The target is a Rho-binding antiterminator from Thiomicrorhabdus, and the sequence used may represent one domain of the protein. The site is a group of β-strands and adjoining loops, and the binder is a 126-residue nanobody, numbered sequentially along its chain. All structures and binding effects described here are computed, not measured.

Target sequence: MPISCHLYDQLEIAAMHKRKLKLVFKDPNHPFHNRIVSVQDLQTRNSQEYALTENGETIALEGLDRLETVS

Starting nanobody: QVQLVESGGGLVQPGGSLRLSCAASGSAFSLLAMGWYRQAPGKQRELVAHINSDGSTNYADSVKGRFTISRDNAKNTVYLQMNSLKPEDTAVYYCNEVIYTGNGILGDAGGGYGSWGQGTQVTVSS

The two are predicted to dock like this:
């Protein structure tokens, strides 16, 4: 399932402003669950959304529940 | 469509070294996290090293200190320098994209390049 437009917009805004976000996934075993990242870019491939982090990690956003801002 | 061609494998004695190469076609290579995977007979394919688009690297504990991954974006190529080889390093080695998913760190047949290459055999034996 693609992520909601609301979450996608939040990610886009955070990427534009170079803000760090905490990613909260529905599955607590997701490797980026509760991880704080800086998103450089967003990509869509075959109707799935991915975030590219400042470190160059590609994260599948399927199952993202919410975002939390950090300082 | 992107193709991946692995090379550099061979037969080597324990303690020896090999350098693997992965040639990729496609203009997006410099944006991808790339990894080396291996599959021993009867075992699942496992990620042994990866290099992010910013050049940062990560290694499986079993190869840390012995293997070095690097990339040359001008040549669309990823390398794996393997030193101090052990019989347990015997496997077919493959390169592909690395994507973080809910099932962990996975590269699969659709990992950005459409399919896996043929791989390159590494055999460490007396």
């Amino acid at each position: 399932m693609p992520i909601s437009c609301h979450l996608y917009d939040q990610l886009e805004i955070a990427a534009m402003h170079k803000r760090k976000l905490k990613l909260v996934f529905k599955d607590p075993n997701h490797p980026f669950h509760n991880r704080i990242v800086s998103v450089q870019d967003l990509q869509t491939r075959n109707s799935q959304e991915y975030a590219l982090t400042e470190n160059g990690e590609t994260i599948a956003l399927e199952g993202l529940d919410r975002l939390e801002t950090v300082s | 469509q992107v193709q991946l061609v692995e090379s550099g494998g061979g037969l080597v004695q324990p303690g020896g070294s090999l350098r693997l190469s992965c040639a990729a076609s496609g203009s997006a290579f410099s944006l991808l996290a790339m990894g080396w995977y291996r599959q021993a007979p009867g075992k699942q394919r496992e990620l042994v090293a990866h290099i992010n688009s910013d050049g940062s690297t990560n290694y499986a504990d079993s190869v840390k200190g012995r293997f070095t991954i690097s990339r040359d974006n001008a040549k669309n190529t990823v390398y794996l320098q393997m030193n101090s080889l052990k019989p347990e390093d015997t496997a077919v080695y493959y390169c592909n994209e690395v994507i973080y998913t809910g099932n962990g760190i996975l590269g699969d047949a659709g990992g950005g390049y459409g399919s896996w290459g043929q791989g390159t055999q590494v055999t460490v034996s007396s």

In the starting model, binder CDR3 lies along the target strand that runs from G56 to A60. Binder Y100 forms backbone hydrogen bonds with target T58 and A60 and packs against P31, F32 and E57. Beside it, binder I99 rests on target Y50 and T58, T101 rests on A60, and E97 forms a salt bridge with R45. In CDR2, binder N52 and D54 meet target G56 and N55, respectively. Mutations always refer to the binder, and each variant is built on and compared with the running best, initially the starting design.

The first variant, S53N+D54K+Y100L+G104I, gives a predicted loss. It alters the CDR2 residues near target N55 and G56, replaces the aromatic ring lying against P31 and F32, and enlarges a CDR3 glycine with no steady contact. The complex cannot be modelled with confidence, and no single mutation can be blamed.

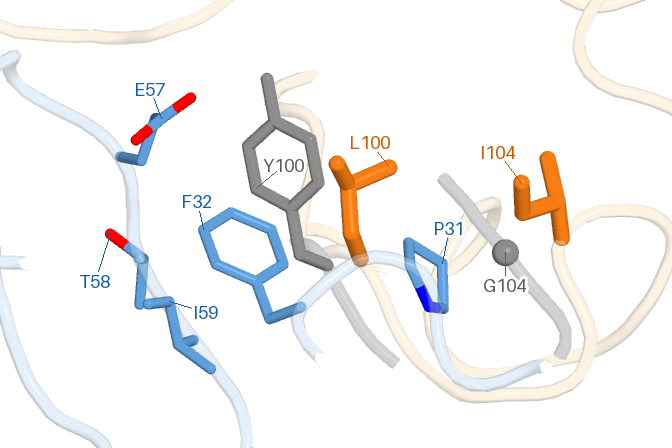
Y100L and G104I are shown near target P31, F32, E57, T58 and I59, with old side chains in gray, new ones in orange and target residues in blue. Each close-up shows one of several predicted models, with close polar atoms joined by dashes; the discussion ignores those that don't recur across predictions.

N52Y+S56L+E97Q+G112D also produces a predicted loss. Glutamine removes the charge that pairs with target R45, while tyrosine adds bulk where binder N52 meets target G56. Either could be costly, but without a reliable pose their effects cannot be separated from those at 56 and 112.

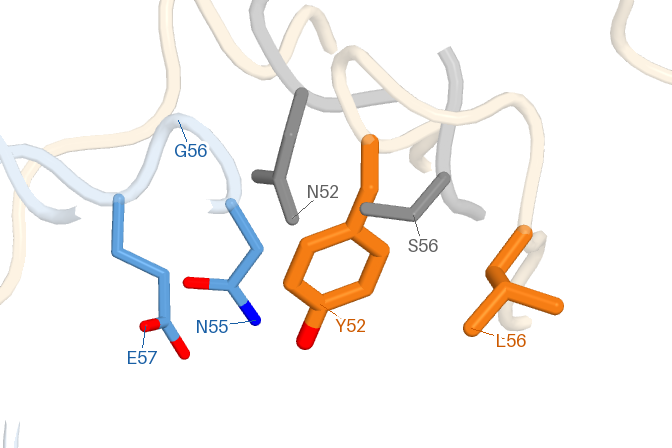
N52Y and S56L are shown with target N55, G56 and E57.

L31A leaves predicted binding essentially unchanged. This CDR1 position only grazes target L52 as either leucine or alanine, so the longer side chain appears to contribute little. The mutation is not kept.

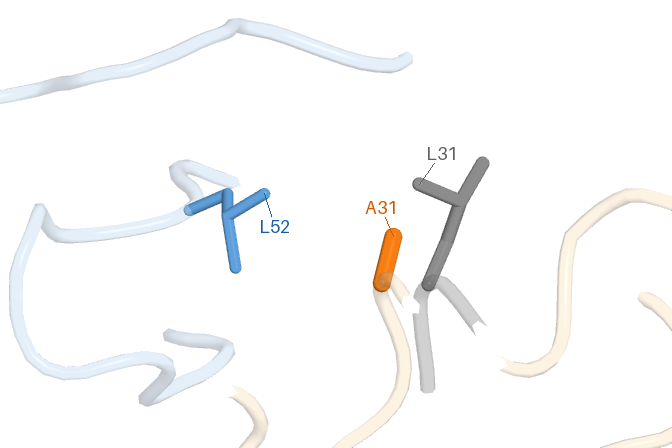
L31A is shown beside target L52.

T101S+G107P yields a predicted gain and becomes the running best. Serine lacks the methyl group of threonine, and packing on target A60 gives way to light contact with H30, P31 and A60. Position 107 has no steady target contact before or after. Proline may help by restricting the CDR3 backbone, although this variant alone cannot divide the credit.

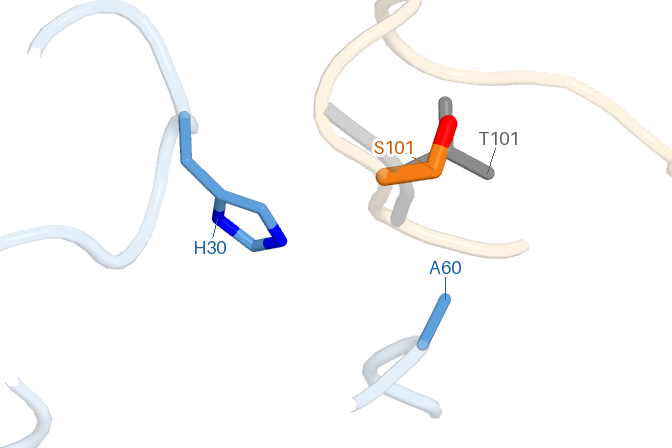
T101S is shown with target H30 and A60.

With E97W+G102F, the result is a large predicted loss. Tryptophan cannot form the salt bridge to target R45, and phenylalanine places a ring where glycine sat close to D27, H30 and P31. No dependable pose emerges, so lost charge pairing and crowding both remain possible causes.

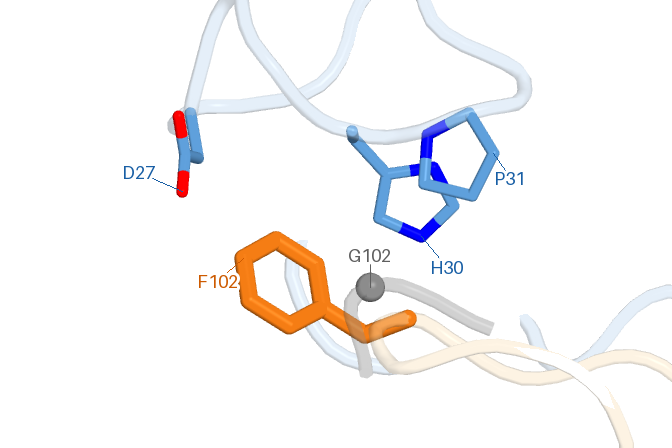
G102F is shown near target D27, H30 and P31.

G102A brings a predicted gain and is carried into the running best. Where glycine only brushed the target loop, alanine packs against D27 and H30. A methyl group seems to fit the available space, and it may also steady the binder backbone.

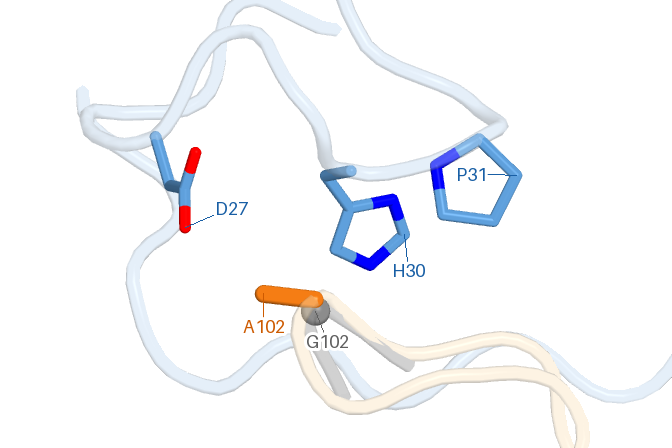
G102A is shown with target D27, H30 and P31.

D54G+D108P registers a predicted loss. Removing the side chain at 54 leaves only faint contact with target N55. Proline at 108 gives up the aspartate's hydrogen bond and packing with target Y50, and binder A102 no longer packs on D27. These losses plausibly account for the result, and the pair is set aside.

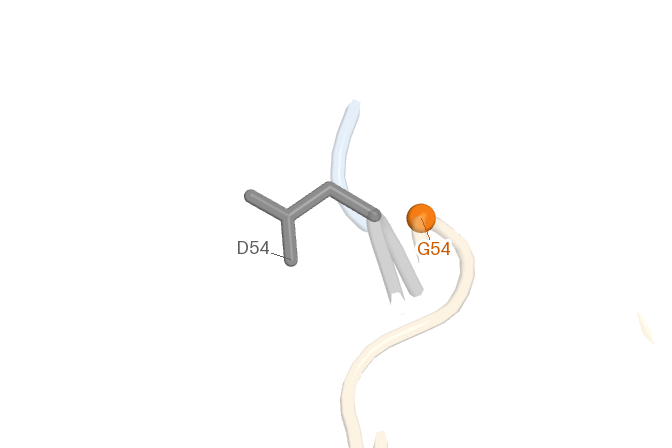
D54G is shown with the old binder laid onto the new pose and no target residue close enough to be drawn.

A large predicted loss follows from S53D+V98L+Y100E+G112K. Positions 53, 98 and 112 previously made only marginal contacts, whereas Y100 was closely packed. Glutamate there would exchange the ring for a negative charge near target F32 and the acidic E57. That is a plausible cause, but the mutations are confounded and the binder's placement is uncertain.

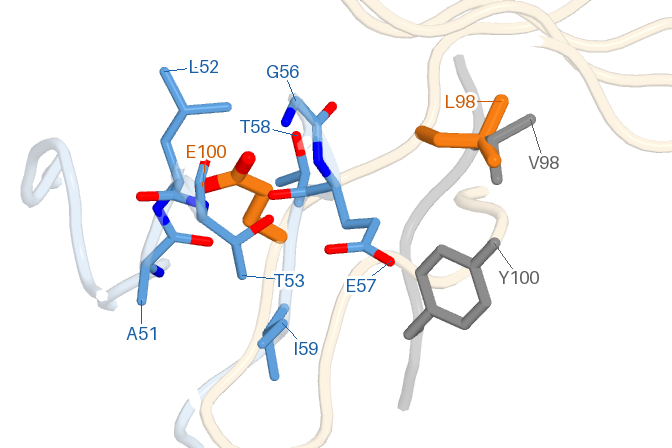
Y100E and V98L are shown near target L52, G56, E57, T58 and I59, with the variant laid onto the earlier design's pose.

V98L on its own gives a predicted loss. Valine and leucine both make only glancing contact with target T58, so the contacts do not explain it. The β-branched valine may better support the extended backbone at the base of CDR3.

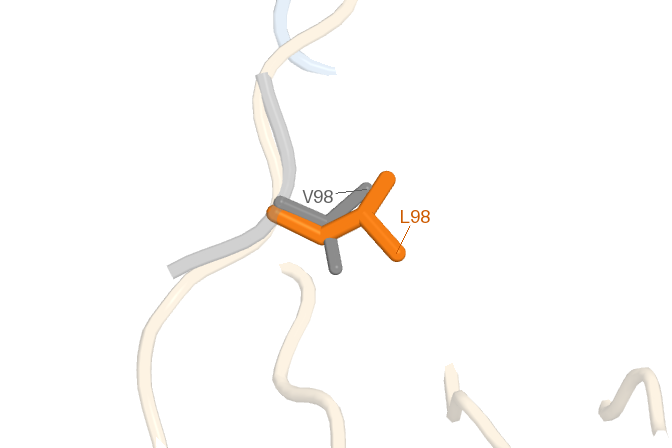
V98L is shown with no target residue close enough to be drawn.

The reversion S101T makes no appreciable difference to predicted binding. Threonine restores packing on target A60 in place of serine's lighter contacts, and the running best keeps serine. Because the two are interchangeable here, the earlier gain from T101S+G107P more likely came from the proline.

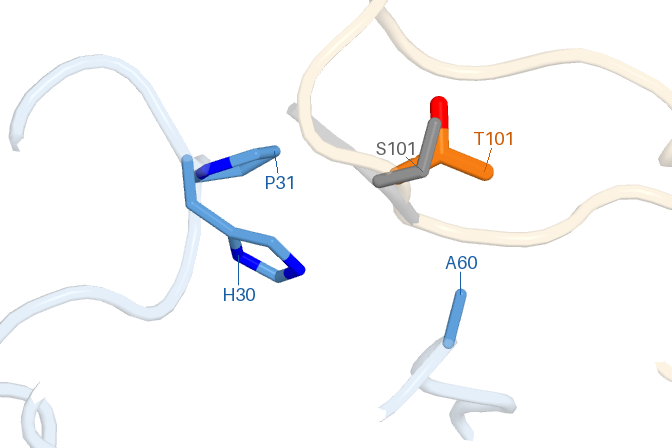
S101T is shown with target H30, P31 and A60.

S101F+G111H results in a large predicted loss. Phenylalanine packs against target Y50 and A60, while position 111 still only skims Y50. Added contact therefore does not ensure improvement. The ring may strain the neighbouring strand pairing, or histidine may remove backbone freedom that CDR3 needs, but the contacts settle neither possibility.

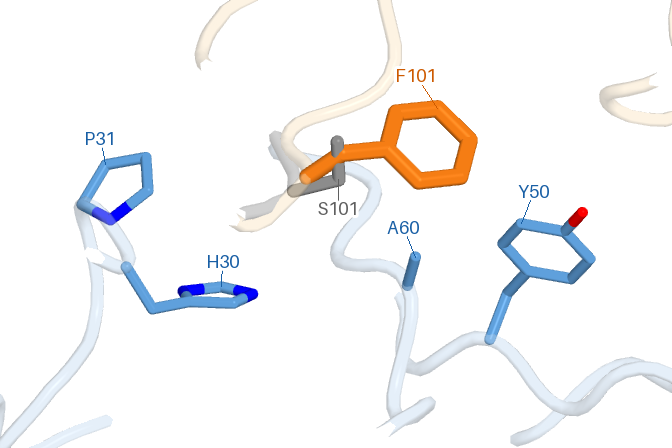
S101F is shown among target H30, P31, Y50 and A60.

For A102P, the outcome is a large predicted loss. Proline keeps the packing on target H30 but loses that on D27. It also removes the backbone NH and constrains the chain just beyond the paired segment, which may matter more than the missing contact.

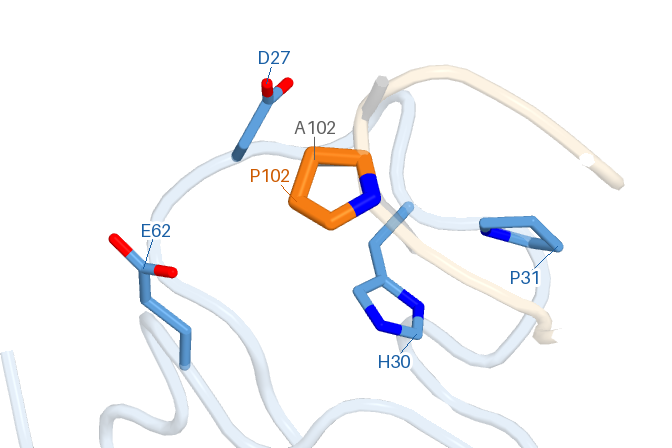
A102P is shown with target D27, H30, P31 and E62.

G112E is about neutral for predicted binding and is not retained. Although an acidic side chain could complement target R45, glutamate stays at its fringe, as glycine did. Nearness to an opposite charge does not produce a salt bridge in this model.

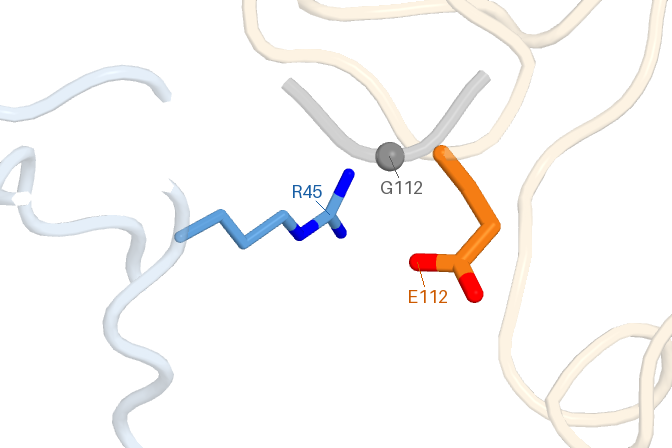
G112E is shown near target R45.

Y100N incurs a large predicted loss. Asparagine keeps the backbone pairing with target T58 and still hydrogen-bonds to the A60 backbone, but the packing on P31, F32 and E57 disappears. Binder D108 also loses its hydrogen bond to target Y50. Backbone bonds alone thus appear insufficient without the surface that the tyrosine ring covers.

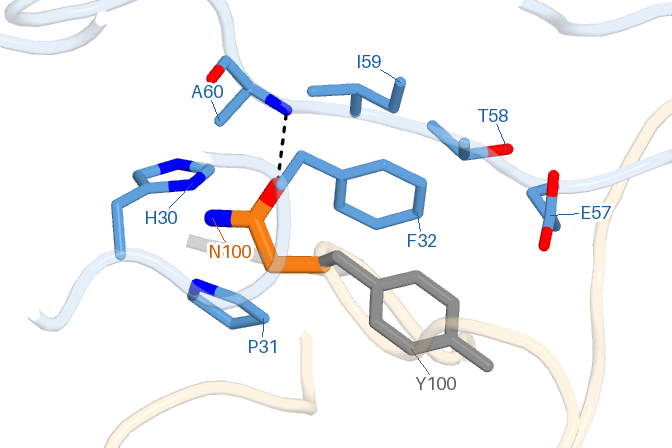
Y100N is shown with target H30, P31, F32 and the strand from E57 to A60.

D54G+D108P+G110L+G114A produces a large predicted gain and becomes the running best. The mutated positions themselves shed contacts: 54 and 108 again lose their hold on target N55 and Y50, 110 trades a backbone hydrogen bond to N46 for a light touch, and 114 has no steady contact either way. Binder A102 also stops packing on D27 and H30.

The new interactions arise elsewhere. Binder A33 in CDR1 forms a backbone hydrogen bond with target G56, while binder N52 shifts from G56 to pack on N55 and hydrogen-bond to E57. Since D54G+D108P alone gave a predicted loss, the improvement depends on adding G110L, G114A or both. Replacing these glycines may reshape CDR3 and let the binder settle more closely against the turn at N55 and G56.

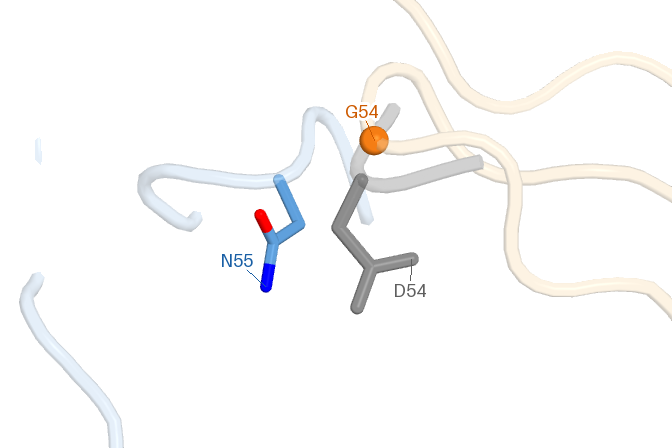
D54G is shown near target N55, with the old binder laid onto the new pose.

G54S+S101T leaves the prediction about level, and the running best stands. Serine at 54 makes the same faint contact with target N55 as glycine, and threonine at 101 again packs on A60. Both positions appear to tolerate these small side chains.

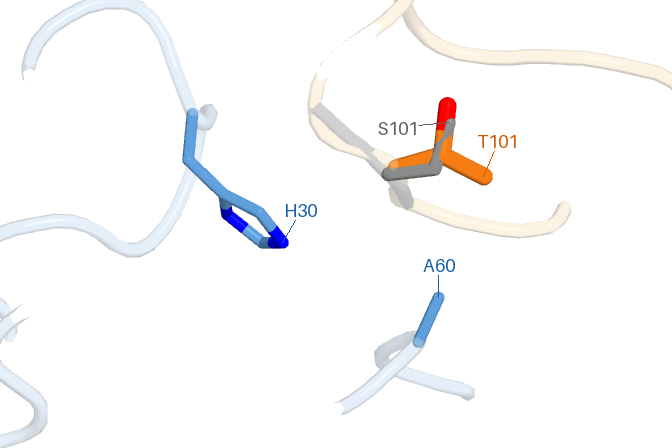
S101T is shown beside target H30 and A60.

I99T causes a large predicted loss. Isoleucine packs against target Y50 and T58, whereas the threonine variant has no reliable bound arrangement. Threonine retains β-branching but is shorter and more polar, suggesting that this position needs nonpolar bulk as well as a strand-compatible shape.

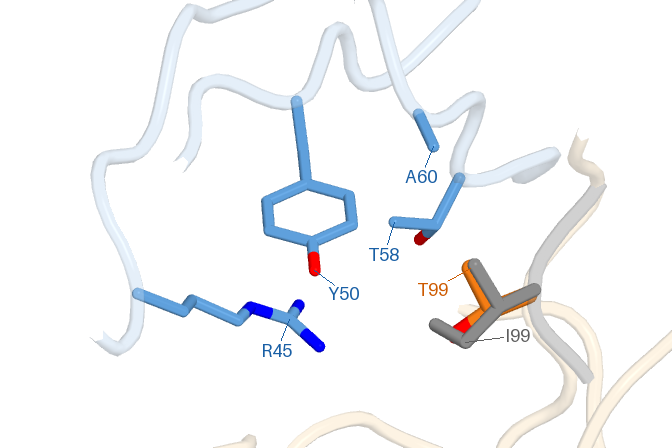
I99T is shown with target R45, Y50, T58 and A60.

I99R likewise gives a large predicted loss. It introduces a long, positively charged side chain at the Y50 and T58 patch, close to target R45, and the pose is again uncertain. Charge repulsion may contribute, but loss of a well-fitted hydrophobic group would explain both substitutions at 99.

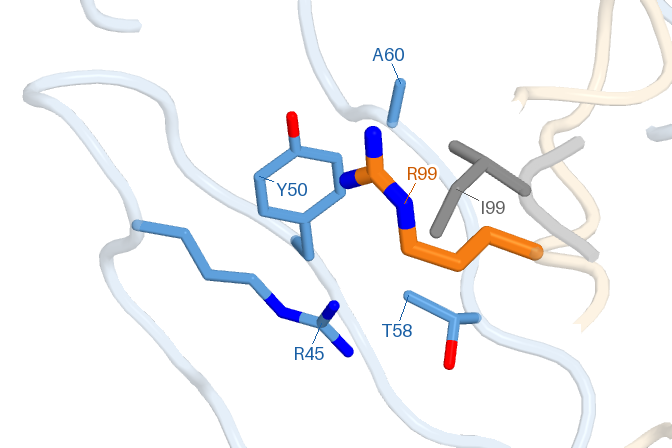
I99R is shown near target R45, Y50, T58 and A60, with the variant laid onto the earlier design's pose.

Y100T leads to a large predicted loss. Threonine generally suits β-strands, but it is too short to replace the ring against target P31 and F32, and the binder cannot be placed confidently. As with asparagine, the likely deficit is the missing aromatic packing.

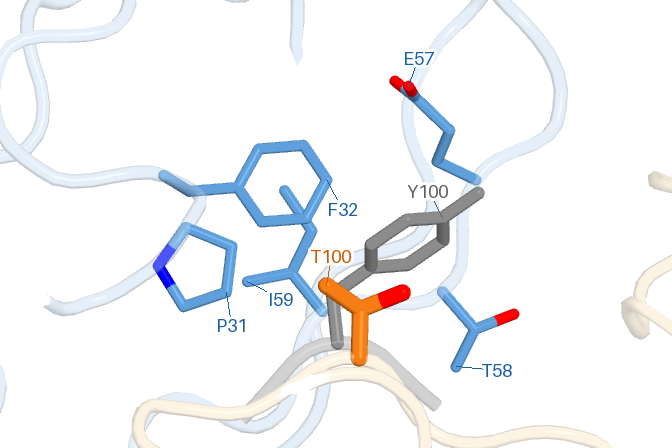
Y100T is shown with target P31, F32, E57, T58 and I59.

The best design overall carries D54G+T101S+G102A+G107P+D108P+G110L+G114A. It shows a large predicted gain over the start, and its interface is modelled with confidence.

Final nanobody: QVQLVESGGGLVQPGGSLRLSCAASGSAFSLLAMGWYRQAPGKQRELVAHINSGGSTNYADSVKGRFTISRDNAKNTVYLQMNSLKPEDTAVYYCNEVIYSANGILPPALGGYASWGQGTQVTVSS

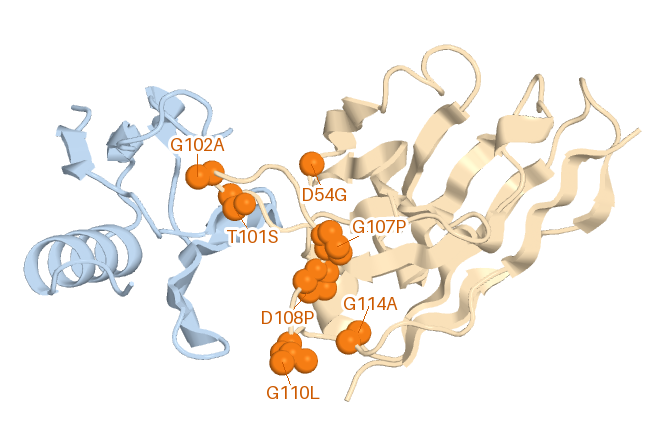
The whole final complex is shown with the target in pale blue, the binder in pale orange and side chains that differ from the start as orange spheres.

For this target, the predictions favor a binder that pairs its backbone with the strand at T58 and A60 and supports that pairing with fitted side chains. The clearest preferences are a hydrophobic isoleucine at binder 99, against target Y50 and T58, and an aromatic tyrosine at 100, against P31, F32 and E57. Glutamate at 97 supplies the salt bridge to target R45, although it was only ever replaced alongside other mutations. At the neighbouring turn, the best model has binder A33 and S53 forming backbone hydrogen bonds with target G56 and N55, respectively, and the polar binder N52 hydrogen-bonding to E57.

Around this core, the predictions favor valine over leucine at 98, serine or threonine at 101, and alanine over glycine or proline at 102, though the last preference was established before the interface shifted. They disfavor polar or charged residues at 99 and small polar residues at 100 and, less conclusively, bulky rings at 101 and 102. Changes further along CDR3 can bring predicted gains with little direct target contact, possibly through loop shape, and are best judged in combination.